# Interface mutations in a minibinder designed against a Bragavirus RNA endonuclease

The starting design was a helical minibinder of 93 residues, modelled with its third and fourth helices and their connecting loop lying against a site-specific RNA endonuclease from Bragavirus. All structures and changes in binding described here were predicted, not measured.

Target sequence: MNIHVERAKARRKFSEAFSEINKNLNKENAGFHIKFGSHIIDRTLERGIQLSDIFGLLNKLYQAKESILDYCKLPDMPIENPDPNIEYKPTRLEITDGKLWIGFTSSEGTQGTYGLTCRMVIFNPSRLPSKISTKVIKF

Starting design: SERERRRREMTPIFREKGRAFGARNGIPPAEMERYLDAILAGPDSDAILEELQQILEDAEDWEEPSEEERQLDILYTLNQLFYVLVRDVIRRQ

A model of the two together, with the target as the first chain:
């Protein structure tokens, strides 16, 4: 199998799955949508992670829609002199089923919904959740 | 033990990153050392050192367009860690 064909096939499956998940998130009035770049596709293929496991975990996002939207709305922490009276957004959001971990960064919420870009995928049943620096949602 | 190895390896790094945080925020060095001592003596210190290790080790797994952006992401993530830790120490005093 040509690696370029495998990559293109995976990209098509990601696009189809993300489109369907985003349709469902919109029906649920989640206030956010998901995006992906080429890195996640390459990482998935390199690590032998099953696409169905990734999409299965992503399909659970609606269950935590209020918590995720609240996260997206938090202000970004300044590099210097953060205000001690402000709760700032952790730079990273992660979801997990205890074995598979998917990481996101958020983008601005203009004209409707916030964007969550998938930037990390790790399969590690021994990985422990961050408690301070990352927002972690366990399903 | 894994606990003792992590504490030995990560404590110097924790202090280094904490001192840098203090400098960025105008915290006097002696005061910052007291905060770091309190954090490391606290009941959550093992979990905190584990989280620091994870921030540093996981950085390679996250997609960033450039090394500069990766370092900036690490800096912001460390900022979040130390901001919460120092704020909590101050609030307990």
């Amino acid at each position: 199998m040509n690696i370029h064909v495998e990559r293109a096939k995976a990209r098509r499956k990601f696009s189809e799955a993300f489109s369907e998940i985003n349709k469902n998130l919109n029906k649920e009035n989640a206030g956010f949508h998901i995006k992906f770049g080429s890195h996640i596709i390459d990482r998935t293929l390199e690590r032998g992670i099953q696409l169905s496991d990734i999409f299965g975990l992503l399909n659970k996002l609606y269950q935590a829609k209020e918590s995720i939207l609240d996260y997206c709305k938090l202000p970004d922490m300044p590099i210097e002199n953060p205000d001690p009276n402000i709760e700032y957004k952790p730079t990273r959001l992660e979801i997990t089923d205890g074995k598979l971990w998917i990481g996101f960064t958020s983008s601005e919420g203009t004209q409707g919904t916030y964007g969550l870009t998938c930037r990390m995928v790790i399969f590690n049943p021994s990985r422990l959740p961050s408690k301070i620096s990352t927002k972690v949602i366990k399903f | 033990s894994e606990r003792e190895r992590r504490r030995r390896e990560m404590t110097p790094i924790f202090r280094e990153k904490g001192r840098a945080f203090g400098a960025r925020n105008g915290i006097p060095p002696a005061e910052m050392e007291r905060y770091l001592d309190a954090i490391l003596a606290g009941p959550d210190s093992d979990a905190i050192l584990e989280e620091l290790q994870q921030i540093l080790e996981d950085a390679e797994d996250w997609e960033e367009p450039s090394e500069e952006e990766r370092q900036l992401d690490i800096l912001y993530t460390l900022n979040q860690l130390f901001y919460v830790l120092v704020r909590d120490v101050i609030r307990r005093q």

On binder helix 3, Glu51 hydrogen-bonded to the target loop spanning Ser130 to Ser133, while Asp58 and Asp61 paired with target arginines. In the binder's connecting loop, Trp62 rested on the target's strands. Helix 4 ran along the target loop from Met77 to Thr91 and also covered target Ile132. Each design was compared with the baseline, the best design up to that point.

## L81K

L81K was computed to be strongly unfavorable. Leu81, on binder helix 4, had rested against target Ile132, and with lysine the binder could not be placed reliably. The cost of burying a charge beside a hydrophobic side chain was a likely cause.

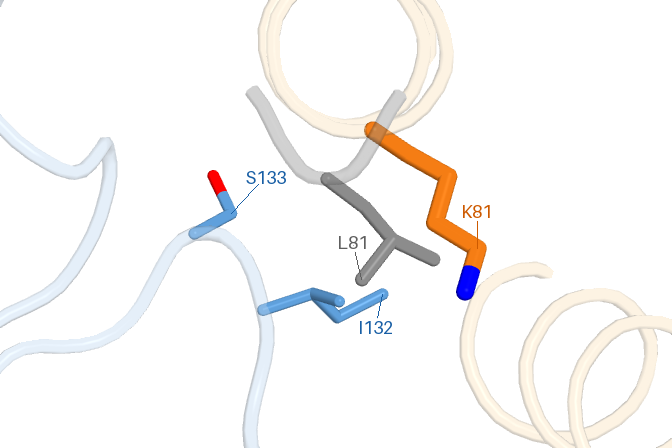
L81K near target Ile132 and Ser133, with the old side chain in gray, the new one in orange and target residues in blue. Each close-up shows one of several predicted models, with close polar atoms joined by dashes; the discussion ignores those that don't recur across predictions.

## E51P

The computed effect of E51P was highly unfavorable. Binder Glu51 had hydrogen-bonded to the target backbone from Lys131 to Ser133 and to the Ser133 side chain. The mutant gave no dependable binding mode, presumably because proline could not make these bonds and may also have distorted helix 3.

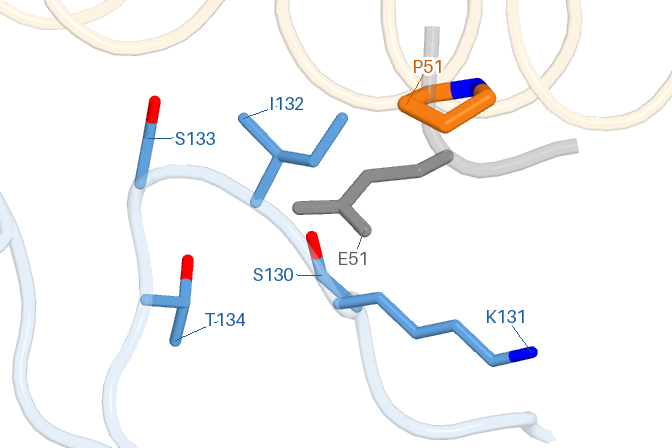
E51P beside the target segment from Ser130 to Thr134.

## Q54I

Q54I, on helix 3, was predicted to be unfavorable. Isoleucine exchanged a hydrogen bond to target Ser130 for packing against target Leu128 and Pro129, and binder Glu51 lost its bonds to target Ser133 and its packing on Ile132. The new nonpolar contact apparently did not repay the disturbed polar network.

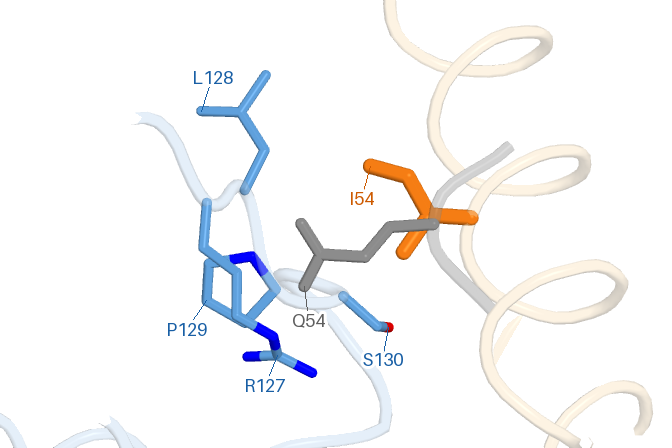
Q54I with target Arg127, Leu128, Pro129 and Ser130.

## E51Q

E51Q was computed to be very unfavorable, and no trustworthy complex emerged. Glutamine nearly matches glutamate in shape but lacks its charge, which suggested that the target loop around Ser133 called for a carboxylate, a strong acceptor for backbone amides and hydroxyls.

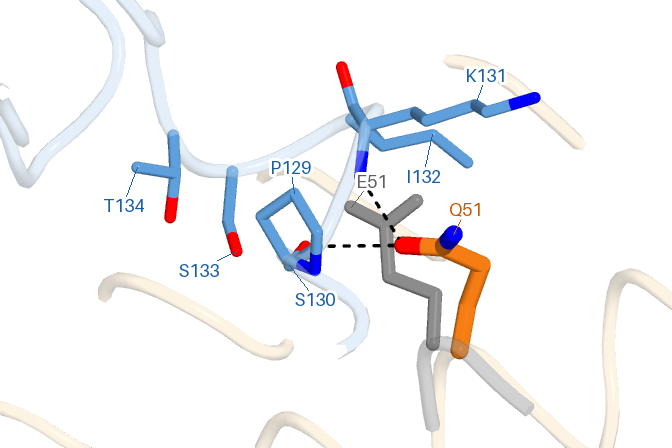
E51Q and the target segment from Pro129 to Thr134.

## Q80Y

Q80Y was computed to be favorable and entered the baseline. On helix 4, tyrosine kept the glutamine's contacts with target Met77, Pro90 and Ser133, reached target Tyr88, Lys89 and Ile132, and hydrogen-bonded to the Tyr88 backbone. Filling the space between these loops probably outweighed the loss of binder Tyr83's contact with target Tyr88.

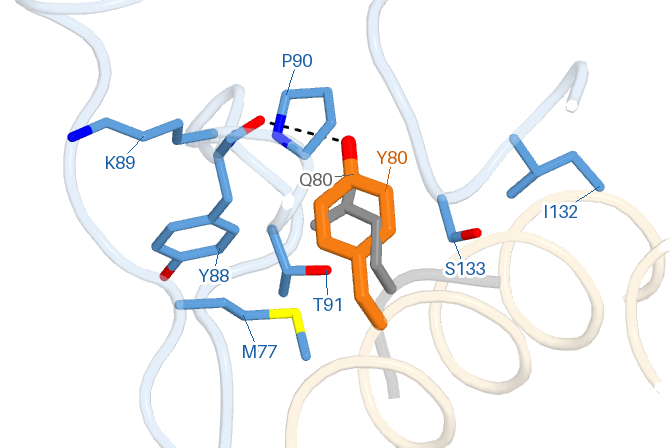
Q80Y among target Met77, Tyr88, Lys89, Pro90, Ile132 and Ser133.

## D61Q

Predicted binding was essentially unchanged by D61Q, which was not kept. At the end of helix 3, a salt bridge to target Arg47 became a hydrogen bond, and packing against target Ile122 persisted. A neutral polar group seemed sufficient here.

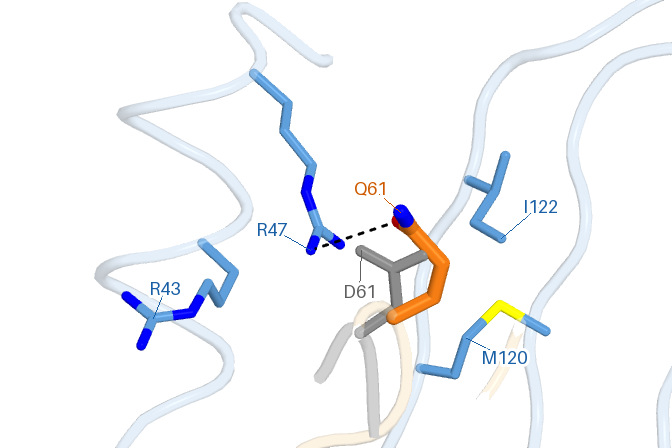
D61Q with target Arg43, Arg47, Met120 and Ile122.

## Y83F

The prediction for Y83F was favorable, and it joined Q80Y in the baseline. Binder Tyr83, on helix 4, had touched target Met77 and Pro82 and hydrogen-bonded to the Asp83 backbone. Phenylalanine gave up that bond but added packing against target Asp83, Pro84 and Tyr88, while binder Arg87 also reached target Pro84. Without its hydroxyl, the ring may have settled more closely into the loop.

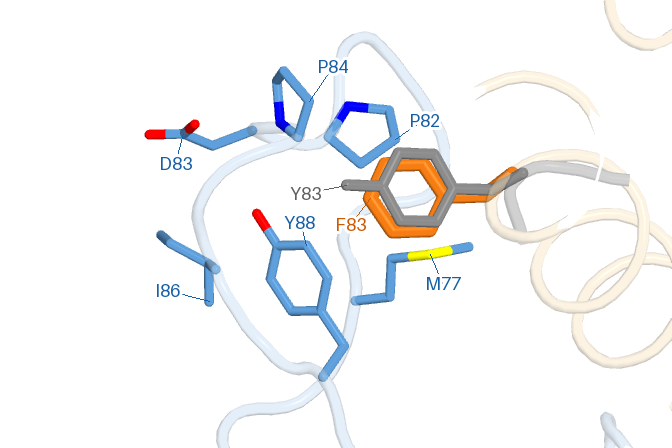
Y83F among target Met77, Pro82, Asp83, Pro84 and Tyr88.

## E63H

E63H, in the connecting loop, was computed to be neutral and was set aside. Histidine retained packing on target His39 and the backbone pairing with target Arg119, losing the glutamate's other contacts but bonding to target Arg43. These and neighboring shifts appeared to cancel.

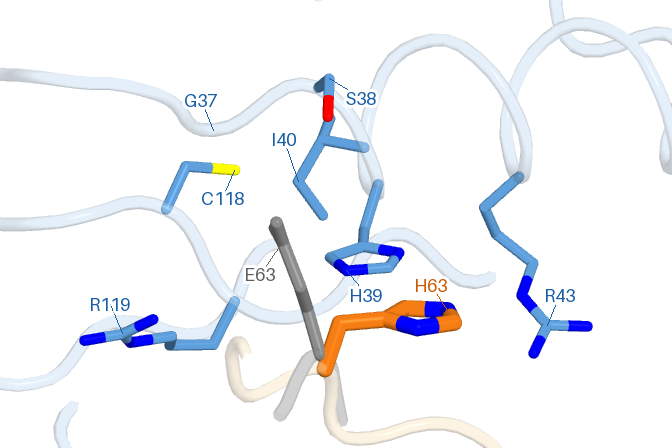
E63H near target His39, Ile40, Arg43 and Arg119.

## F83V

F83V had a strongly unfavorable computed effect. Valine still met target Met77 and Pro82 but no longer reached Asp83, Pro84 or Tyr88, and binder Arg91 lost its bond to the target Pro84 backbone. The short, branched side chain probably left the pocket underfilled.

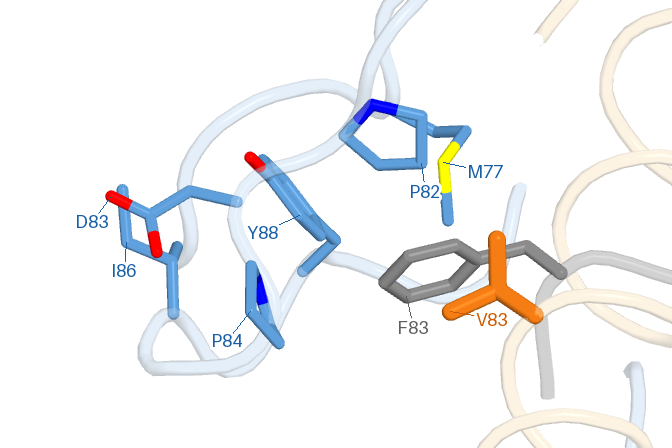
F83V with target Met77, Pro82, Asp83, Pro84 and Tyr88.

## F83M

F83M was predicted to be unfavorable, so binder Phe83 stayed. Like valine, methionine contacted only target Met77 and Pro82. Its smaller penalty might reflect greater length or better helix compatibility, but a flexible chain apparently could not replace the flat ring.

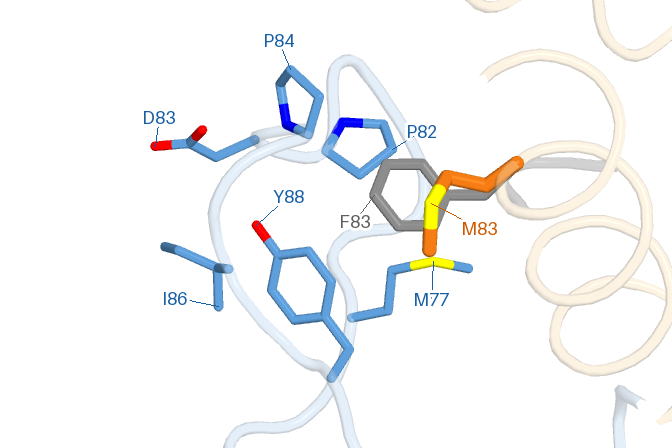
F83M with target Met77, Pro82, Asp83, Pro84 and Tyr88.

## E63N

E63N made little computed difference and was not adopted. Asparagine lost the glutamate's contacts with target Ile40 and Arg119, leaving a hydrogen bond from its own backbone to target His39. Together with E63H, this suggested that the side chain at this loop position contributed little.

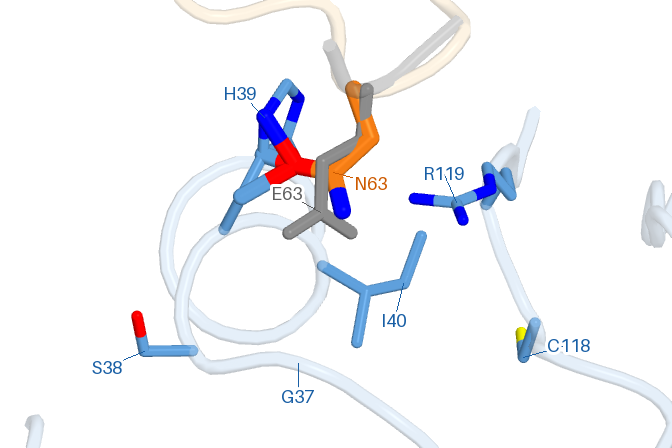
E63N near target His39, Ile40 and Arg119.

## E51D

E51D was computed to be about neutral, and the baseline kept glutamate. Aspartate still hydrogen-bonded to target Ser130 and Ser133 and to the backbone of Ile132 and Ser133, though not that of Lys131. Set against E51Q, the result implied that charge mattered more than length.

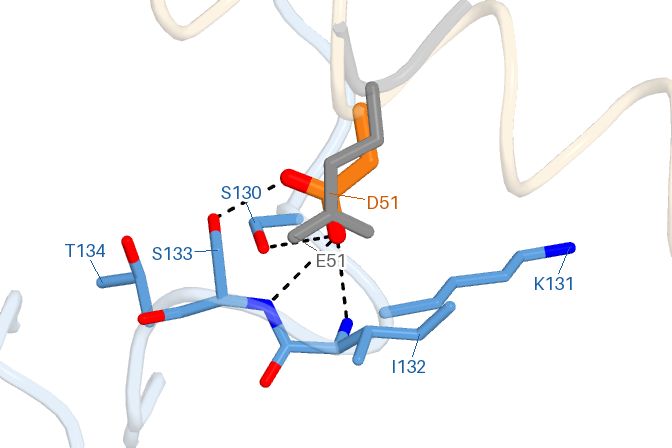
E51D beside the target segment from Ser130 to Thr134.

## V84S

V84S left predicted binding much as it was and was not retained. Binder Val84, on helix 4, had lain against target Ile132, which serine only grazed. The contact may have been dispensable because other binder residues also covered that isoleucine.

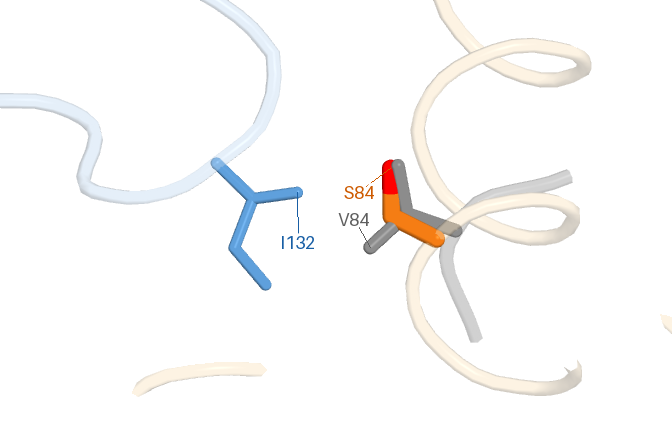
V84S next to target Ile132.

## Y80W

Y80W was computed to be markedly unfavorable. Tryptophan preserved most of the tyrosine's packing but lost target Tyr88, and its hydrogen bond moved to the target Lys89 backbone. The bulkier ring may have fitted poorly, although these modest contact changes did not fully explain so large a penalty.

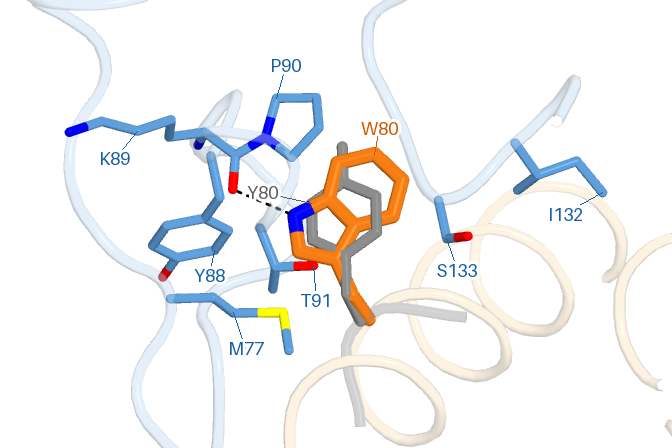
Y80W among target Met77, Tyr88, Lys89, Pro90, Ile132 and Ser133.

## L81V

The computed outcome of L81V was neutral, and leucine remained. Valine maintained contact with target Ile132 and added Ser133, while binder Glu51 lost its bond to target Ser130. Given the lysine result, nonpolar character seemed more important here than exact size.

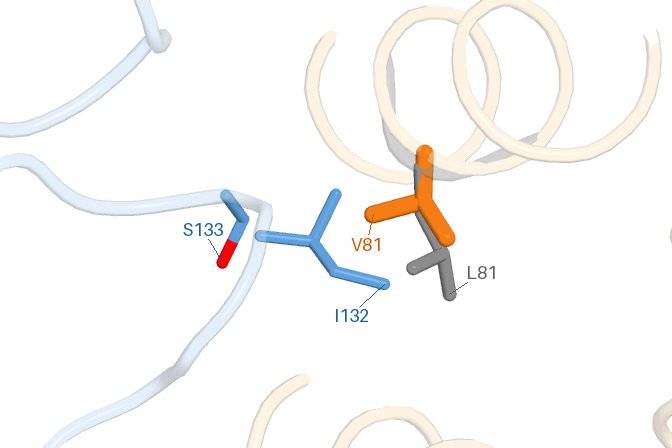
L81V with target Ile132 and Ser133.

## Y76K

Y76K, on helix 4, was computed to be favorable and was carried forward. Lysine lay against target Ile79 as tyrosine had, presumably through its aliphatic stem. The only other change brought binder Asp58 near the like-charged target Glu94, so the contacts did not account for the gain.

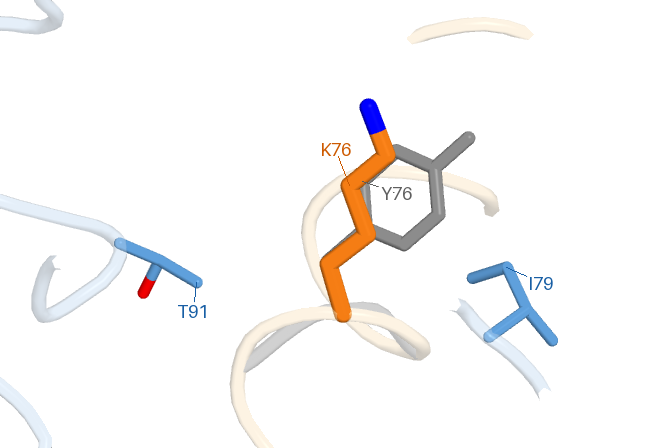
Y76K with target Ile79 and Thr91.

## N79L

No appreciable change was predicted for N79L, and the baseline stood. On helix 4, leucine packed against target Ile79, replacing a hydrogen bond to that residue's backbone and a contact with target Met77. Binder Arg24 gained a salt bridge to target Glu80 while binder Asn25 lost its bond to target Asn81, in an apparently even exchange.

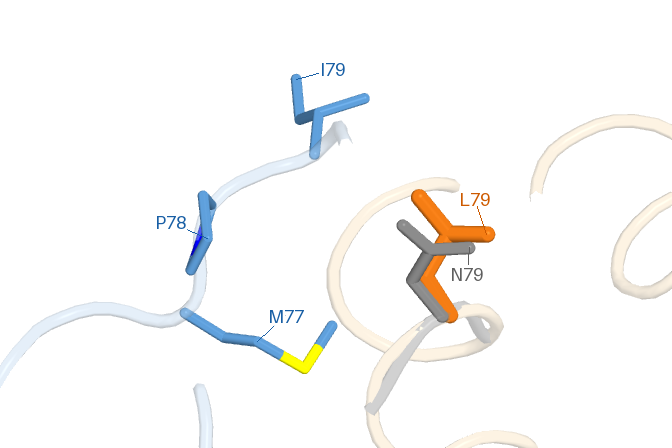
N79L beside target Met77, Pro78 and Ile79.

## E64F

E64F was computed to be favorable and was incorporated. Glu64, in the binder's connecting loop, had scarcely reached target Arg119, whereas phenylalanine lay against both that residue and target Thr105. Binder Lys76 and Thr77 also gained contacts with target Thr91 and Arg92, respectively. The ring probably helped by covering strand surface, since arginine offers a good packing face for aromatics.

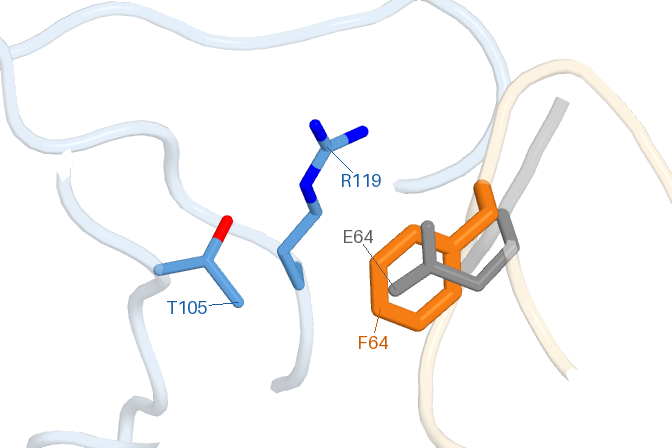
E64F against target Thr105 and Arg119.

## E64F+Y76K+Q80Y+Y83F

The best design overall carried E64F+Y76K+Q80Y+Y83F. Its binding was computed to be far more favorable than that of the starting design, and its interface was modelled with confidence.

Final design: SERERRRREMTPIFREKGRAFGARNGIPPAEMERYLDAILAGPDSDAILEELQQILEDAEDWEFPSEEERQLDILKTLNYLFFVLVRDVIRRQ

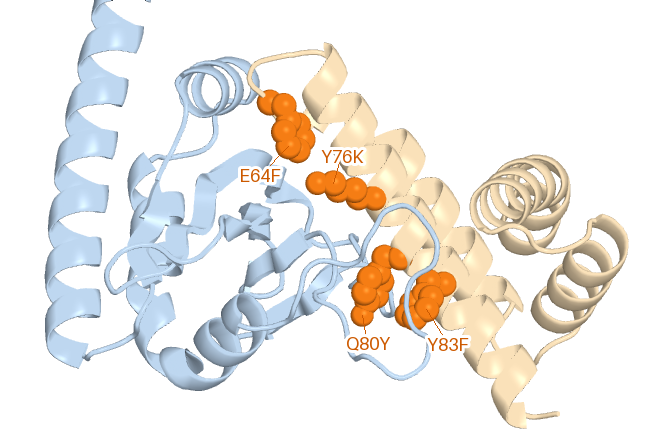
The final complex, with the target in pale blue, the binder in pale orange and side chains differing from the start as orange spheres.

## What the predictions favored

On helix 3, the predictions favored a carboxylate at binder position 51, glutamate or aspartate, facing the target loop from Ser130 to Ser133, with glutamine preferred over isoleucine at 54. On helix 4, they favored tyrosine at 80 to bridge the target's loops, an aliphatic residue at 81 against target Ile132, and phenylalanine at 83 between target Met77, Pro84 and Tyr88. Phenylalanine at binder position 64 extended the interface over the target's strands, and lysine was preferred to tyrosine at 76 for unclear reasons.

Binder positions 61, 63, 79 and 84 tolerated the mutations tried. Binder Trp62 and the salt bridges from Asp58 and Asp73 were present in both the starting and final models, but their contributions were not tested. The changes to avoid, by these predictions, were removing the charge at binder position 51, introducing lysine at 81, enlarging the ring at 80, and replacing the ring at 83 with a smaller or flexible side chain.